The starting design is a 68-residue minibinder that lays two helices against an SMI1/KNR4 family protein from Pseudomonadota. The target sequence may be just one domain of that protein.

Target sequence: MSDVTAEQVEELVASYPKIVNFGNEADAASDDWIERAEHRLGFPLSTSYKWFIKRYGGGEIGGEEIYSIYGLDFDTANGGDIVYQHIIGQSIGIIAENKVVVSETDYGEIYFFNYLYHSDAECPVYLRLPSGDEVLYSENFFEFLCKRIKAHISE

Starting design: MSEERKRLRKALPKARERVRGSYALWREALAILAADPSPEARRDVAVLLRILKRAIKRFLRIYEKLQQ

Predicted structure:
Amino acid sequence: MSDVTAEQVEELVASYPKIVNFGNEADAASDDWIERAEHRLGFPLSTSYKWFIKRYGGGEIGGEEIYSIYGLDFDTANGGDIVYQHIIGQSIGIIAENKVVVSETDYGEIYFFNYLYHSDAECPVYLRLPSGDEVLYSENFFEFLCKRIKAHISE
Amino acid sequence: MSEERKRLRKALPKARERVRGSYALWREALAILAADPSPEARRDVAVLLRILKRAIKRFLRIYEKLQQ
């Protein structure tokens, strides 16, 4: 549902501390680093995703990393930097320029912002299955976060 | 064996490399901090340590799933 709010995300995060391991506002990258990321990617980061970066700085849901921006050089920042992961994915030929990976599971499921279909403010998140099939997963990043958290509650 | 187990076996080397790479960056940040202490250098060490811890947790999780 595209009407998921930041407050609803915050309520879920607070309710499930054993599942959600996020940082806080002190961990957030500066607006300058977010702008550098947009420039390097060639796409605007969505309002809901920028909120996540600023509010939590990054982290994990059920041990699955949600990529973020960490104020580190994008070409050498190993790990969970979304721009670094995009650069690497393109360099080895596994991701297209307009598909920006935001999370990858232990089982090879890839969640990515699909910029073929982005609006002015939001970008849908698609799921690529290990088969290579790609399906719409969520209409924006708030919905993505809620769905990933809820998926781990039933575990 | 199972498709799930096959996928985990493919993920393990990638997870190991993320630990190695993250450790190397953290060690470099420590050296920079030691040579020229600054708020920026301290922040970089803290960020890189957090990234390294996540990489280790993921590697260990995959490794444990593969052990019998």

The binder's second helix makes most of the contacts. Its Arg50, Arg54, Lys57, Arg58, Arg61 and Lys65 pair with the target's acidic Asp27, Glu60, Glu65 and Asp106, while Val47, Leu48 and Ile51 rest on the target's Tyr70 and Leu72. The first helix brings Glu4, Arg7 and Leu8 to the target loop holding Asp106 and Tyr107, and its Lys14 and Arg18 reach the target's Glu104 and Glu65. All structures and binding effects described here come from computation, not from experiment.

The R58S mutant is predicted to bind about as well as the starting design, which stays in place. Binder Arg58, on the second helix, forms a salt bridge with target Asp106, whereas the short serine only grazes it. Binder Val47 also picks up a contact with target Leu72. The bridge may be dispensable because the binder's Arg61 and Lys65 pair with the same aspartate.

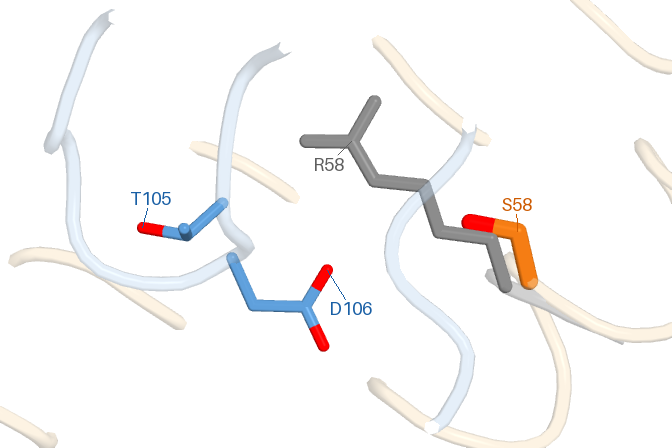
R58S beside target Thr105 and Asp106, with the old side chain in gray, the new one in orange and target residues in blue. Dashes in these pictures mark polar contacts in a single prediction; the text counts only contacts that most of the models share.

With V47A, computed binding is essentially unchanged, and the mutation is not kept. Binder Val47 lies against the ring of target Tyr70, which alanine hardly reaches. That small nonpolar contact seems to add little, perhaps because binder Ile51 also covers the tyrosine.

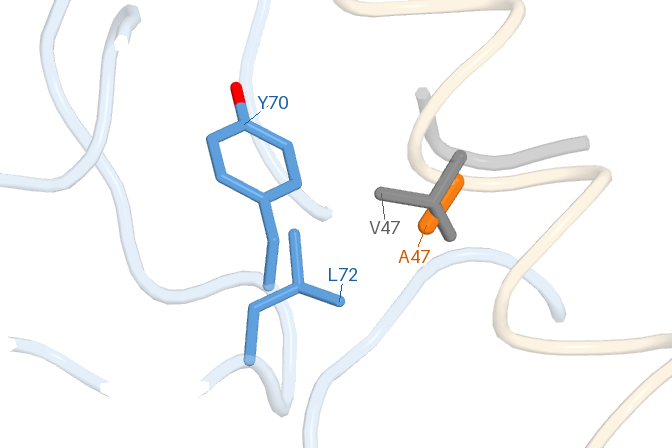
V47A with target Tyr70 and Leu72.

L8F leaves the modelled interface about as good as before, so the starting design is retained. On the binder's first helix, phenylalanine sits against target Asp106 and Tyr107 just as leucine does. Binder Lys65, however, loses its salt bridge to Asp106 and its hydrogen bond to Tyr107, suggesting that the larger ring fits at some expense to its neighbour.

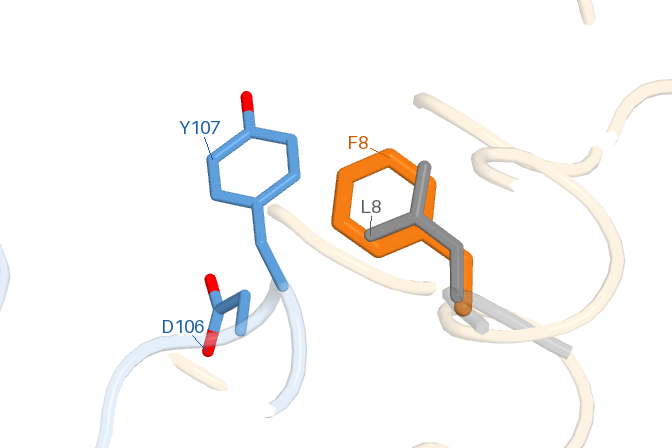
L8F with target Asp106 and Tyr107.

The R42A mutation is predicted to stabilize the complex greatly, and this mutant becomes the best design so far. Neither arginine nor alanine at this second-helix position has a lasting contact with the target, so the contacts do not explain the gain. Alanine favors helices, and removing a charge from an arginine-rich stretch might steady the binder, but that is conjecture.

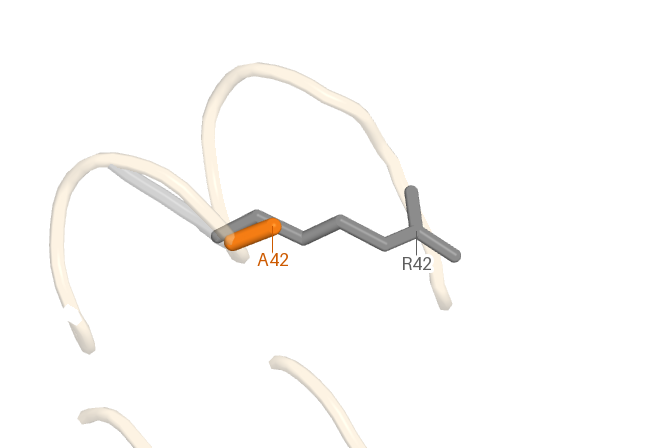
R42A, with no target residue near enough to be drawn.

Added to the R42A design, R50N lowers computed binding and is dropped. Binder Arg50 lies along target Asp27 and forms a salt bridge with it. Asparagine, shorter and neutral, does not engage the target, and binder Leu8 also loses touch with target Asp106. Reaching Asp27 probably takes a long, positive side chain.

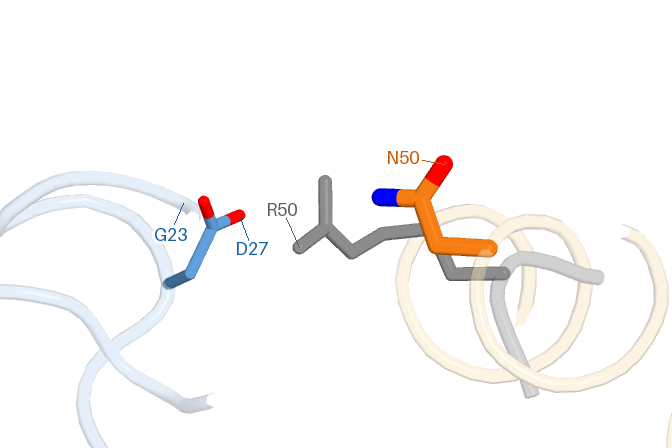
R50N with target Gly23 and Asp27.

The K57I mutant is expected to be a much weaker binder than the best design so far. Binder Lys57 pairs with Glu60 on a target strand, and isoleucine offers neither the charge nor the reach to replace it. A new contact between binder Arg54 and target Gly59 apparently does little to offset the missing salt bridge.

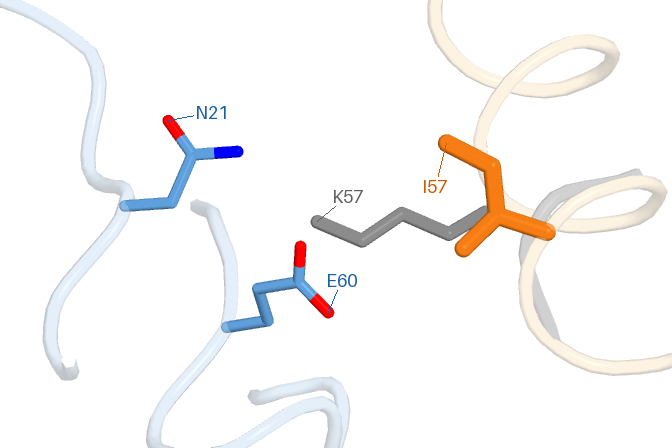
K57I with target Asn21 and Glu60.

The modelled interface deteriorates with R43E. In the R42A design, binder Arg43 only brushes target Ala28 and Tyr70, and glutamate makes no persistent contact at all. So little contact is lost that charge is the likelier cause: the mutation brings a carboxylate to an acidic surface, in the vicinity of target Asp27.

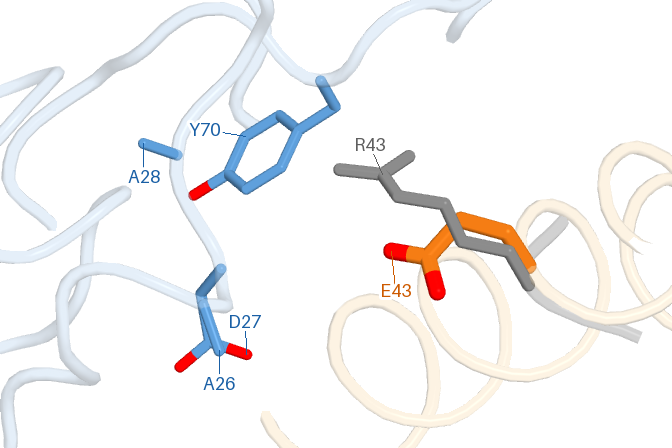
R43E with target Ala26, Asp27, Ala28 and Tyr70.

K57Q is predicted to destabilize the complex, though less severely than K57I. Glutamine gives up the salt bridge to target Glu60 and just skims target Asn21, while binder Lys65 loses its hydrogen bond to target Tyr107. A polar side chain seems easier to accommodate here than a branched nonpolar one, but both results point to a need for positive charge.

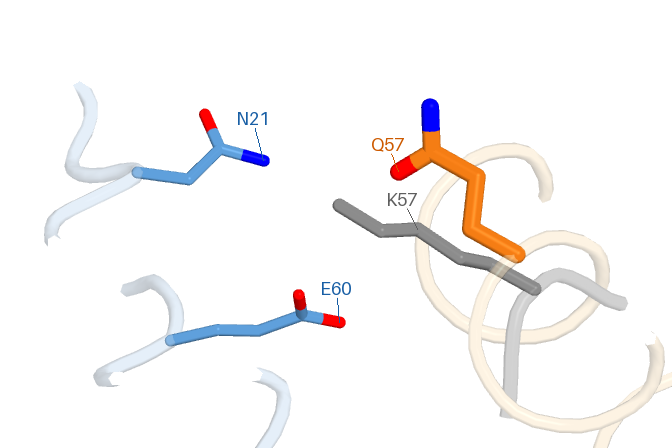
K57Q with target Asn21 and Glu60.

When L8F is made on the R42A design, computed binding falls sharply. Phenylalanine again lies against target Asp106 and Tyr107, and binder Lys65 again loses its hydrogen bond to Tyr107. This time the salt bridge from binder Lys57 to target Glu60 goes too. The improved design may have less room for a bulky ring; in any case, a mutation that is neutral in one background can be costly in another.

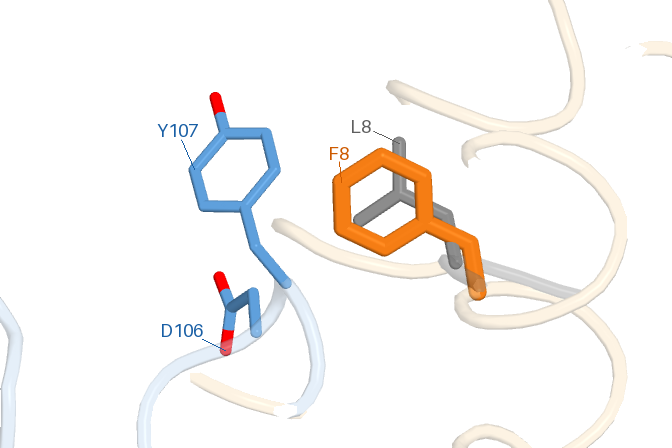
L8F in the R42A design, with target Asp106 and Tyr107.

The L8M mutant is predicted to bind far more weakly than the best design so far. Methionine keeps the contact with target Tyr107 but not with Asp106, and binder Arg54 gains one with target Gly59. These modest changes hardly account for so large a drop, but they suggest that leucine's branched shape matters as well as its nonpolar character.

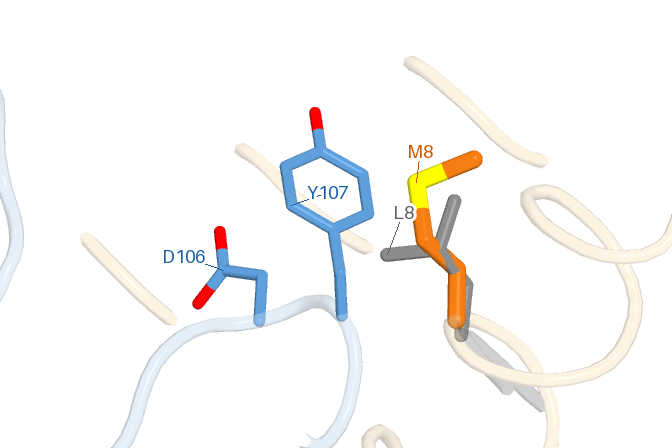
L8M with target Asp106 and Tyr107.

I62H is predicted to destabilize the complex severely. Binder Ile62, on the second helix, rests against target Asp106, and histidine keeps that contact while adding a hydrogen bond. Around it, binder Leu8 leaves Asp106, and the salt bridges from binder Arg61 to Asp106 and from Lys57 to target Glu60 break. Binder Arg43 and Val47 now meet target Asp27, and Arg54 meets Gly59. The ring seems to shift the whole binder, costing more than its hydrogen bond earns.

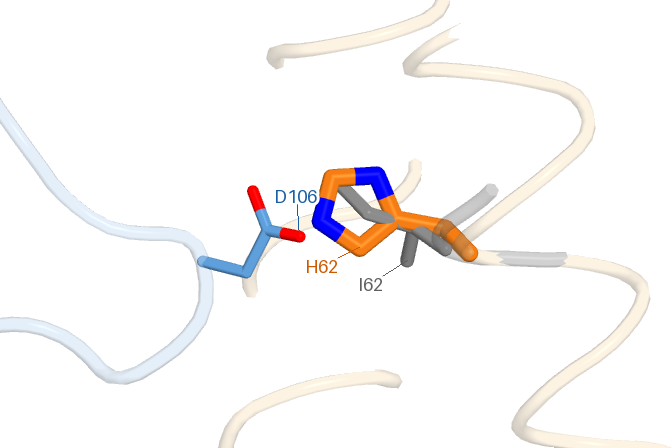
I62H with target Asp106.

With A11S the modelled interface improves, and the mutant carrying R42A and A11S becomes the best design so far. Binder Ala11, on the first helix, makes only glancing contact with target Asp106, whereas serine forms a hydrogen bond with that residue's backbone. Binder Arg43 also regains the hydrogen bond to the backbone of target Tyr70 that it has in the starting design. The hydroxyl probably helps because it finds a polar partner while adding almost no bulk.

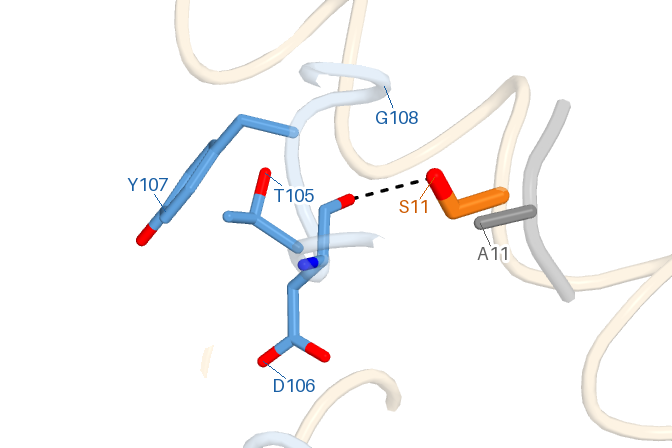
A11S with target Thr105, Asp106, Tyr107 and Gly108.

On this new background, L8N sends computed binding steeply down. Asparagine scarcely reaches target Asp106 and gives up leucine's contact with Tyr107. Farther away, binder Arg43 loses its hydrogen bond to target Tyr70 and Val47 leaves target Leu72, while Arg54 gains a contact with target Gly59. A small polar amide is presumably a poor substitute for leucine against an aromatic ring.

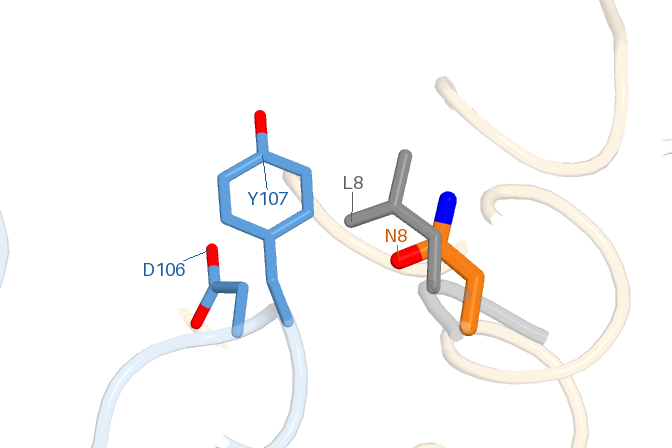
L8N with target Asp106 and Tyr107.

The I62T mutant is expected to be a weaker binder and is set aside. Threonine trades isoleucine's nonpolar contact with target Asp106 for a hydrogen bond. Binder Ser11 also settles against Asp106, and Arg58 bonds to the backbone of target Glu104. As with histidine, extra hydrogen bonding brings no net benefit, which suggests that isoleucine's nonpolar fit is what this position supplies.

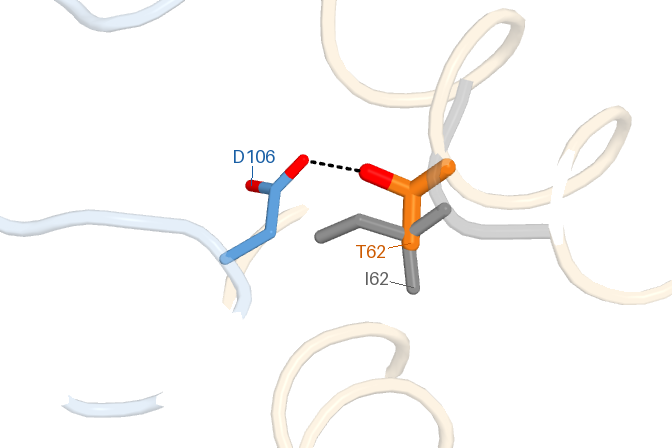
I62T with target Asp106.

R54Y makes the modelled interface worse. Binder Arg54, in the middle of the second helix, lies against target Glu60, forms a salt bridge with Glu65 and donates a hydrogen bond to Tyr70. Tyrosine covers target Gly59 and Glu60 but makes neither polar link, and binder Leu8 slips off target Asp106. Surface contact alone seems unable to replace what the guanidinium group provides.

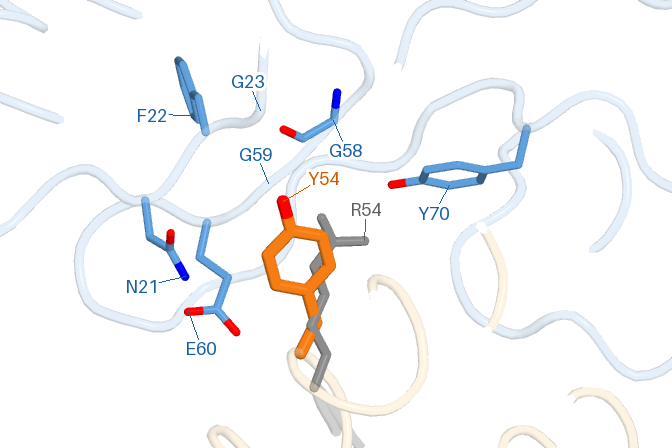
R54Y with target Gly59, Glu60, Tyr70 and nearby residues.

Computed binding holds level with R58H, and the best design so far is unchanged. Histidine replaces the salt bridge to target Asp106 with a hydrogen bond and close contact, while binder Val47 loses touch with target Leu72. Together with R58S, this suggests that position 58 need not be charged in these backgrounds.

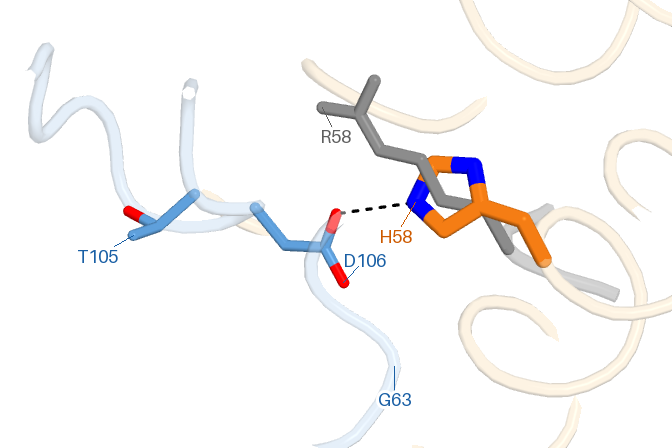
R58H with target Gly63, Thr105 and Asp106.

The R50F mutation is predicted to destabilize the complex strongly. Phenylalanine abandons target Asp27 and lies against Tyr70 instead. Aromatic contact apparently cannot pay for the salt bridge, which R50N also removes, and the larger penalty here may come from placing a nonpolar ring near the aspartate.

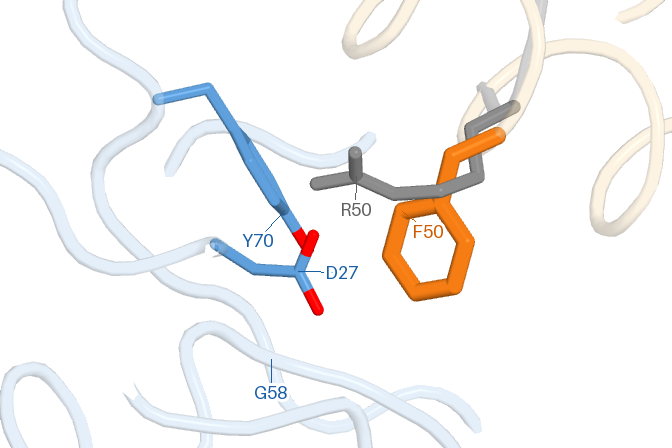
R50F with target Asp27, Gly58 and Tyr70.

The K14I mutant is expected to be a stronger binder, and it becomes the best design so far, retaining R42A and A11S. Binder Lys14, on the first helix, forms a salt bridge with target Glu104, whereas isoleucine has no stable contact with the target. Binder Arg58 takes over the pairing with Glu104. The gain may come from easing competition among positive side chains while the glutamate still has a partner.

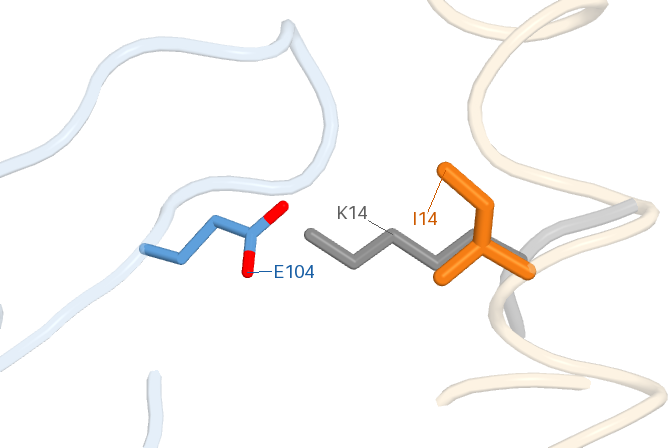
K14I with target Glu104.

L48M brings computed binding down and is not adopted. Leucine and methionine at this second-helix position both rest on target Leu72, so the contacts give no clear reason. The more flexible methionine may simply fit this nonpolar patch less snugly.

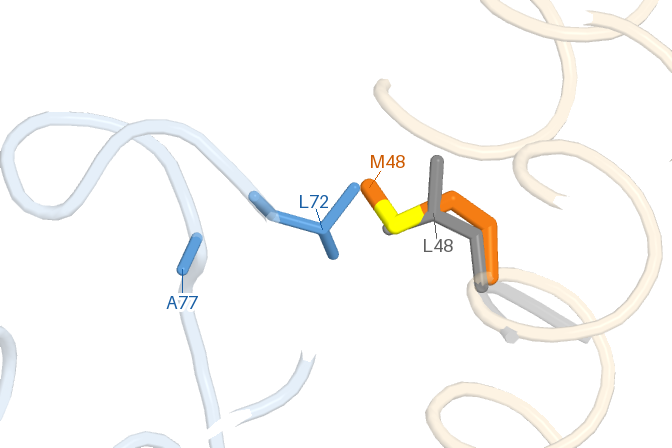
L48M with target Leu72 and Ala77.

The best design overall carries A11S, K14I and R42A. It is predicted to bind far better than the starting design, and its interface is modelled with confidence.

Final design: MSEERKRLRKSLPIARERVRGSYALWREALAILAADPSPEAARDVAVLLRILKRAIKRFLRIYEKLQQ

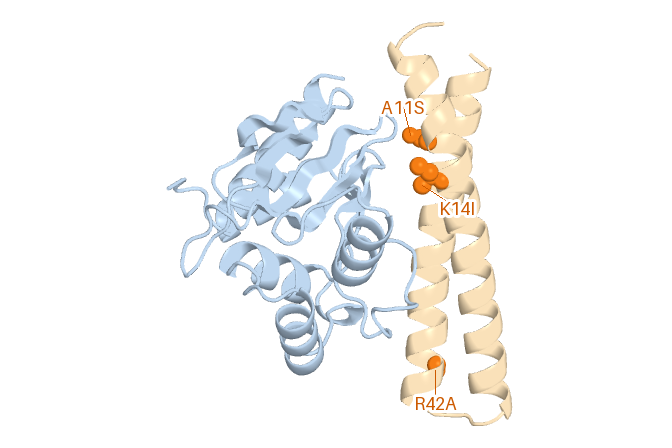
The whole final complex, with the target in pale blue, the binder in pale orange and the side chains that differ from the start as orange spheres.

Against this acidic target, the predictions favor long, positive side chains in particular places: binder Arg50 for target Asp27, Lys57 for Glu60, and Arg54 for Glu65 and Tyr70. Binder Arg61 and Lys65 pair with target Asp106, although neither is tested by mutation. More positive charge is not always favored, since alanine is preferred at binder position 42 and isoleucine at 14, with Arg18 and Arg58 serving target Glu104 in the final model.

At the target's Asp106 and Tyr107 loop, the predictions favor closely fitting aliphatic residues, binder Leu8 and Ile62, along with a small hydrogen-bonding serine at 11. Binder Leu48 is preferred to methionine against target Leu72, with Ile51 covering Tyr70 nearby. Binder positions 47 and 58 tolerate the substitutions tried, though both are tested before Arg58 pairs with Glu104. The changes to avoid, by these predictions, are neutral replacements at 50, 54 or 57, glutamate at 43, and larger, more flexible or polar substitutes for Leu8 and Ile62, even when they add a hydrogen bond.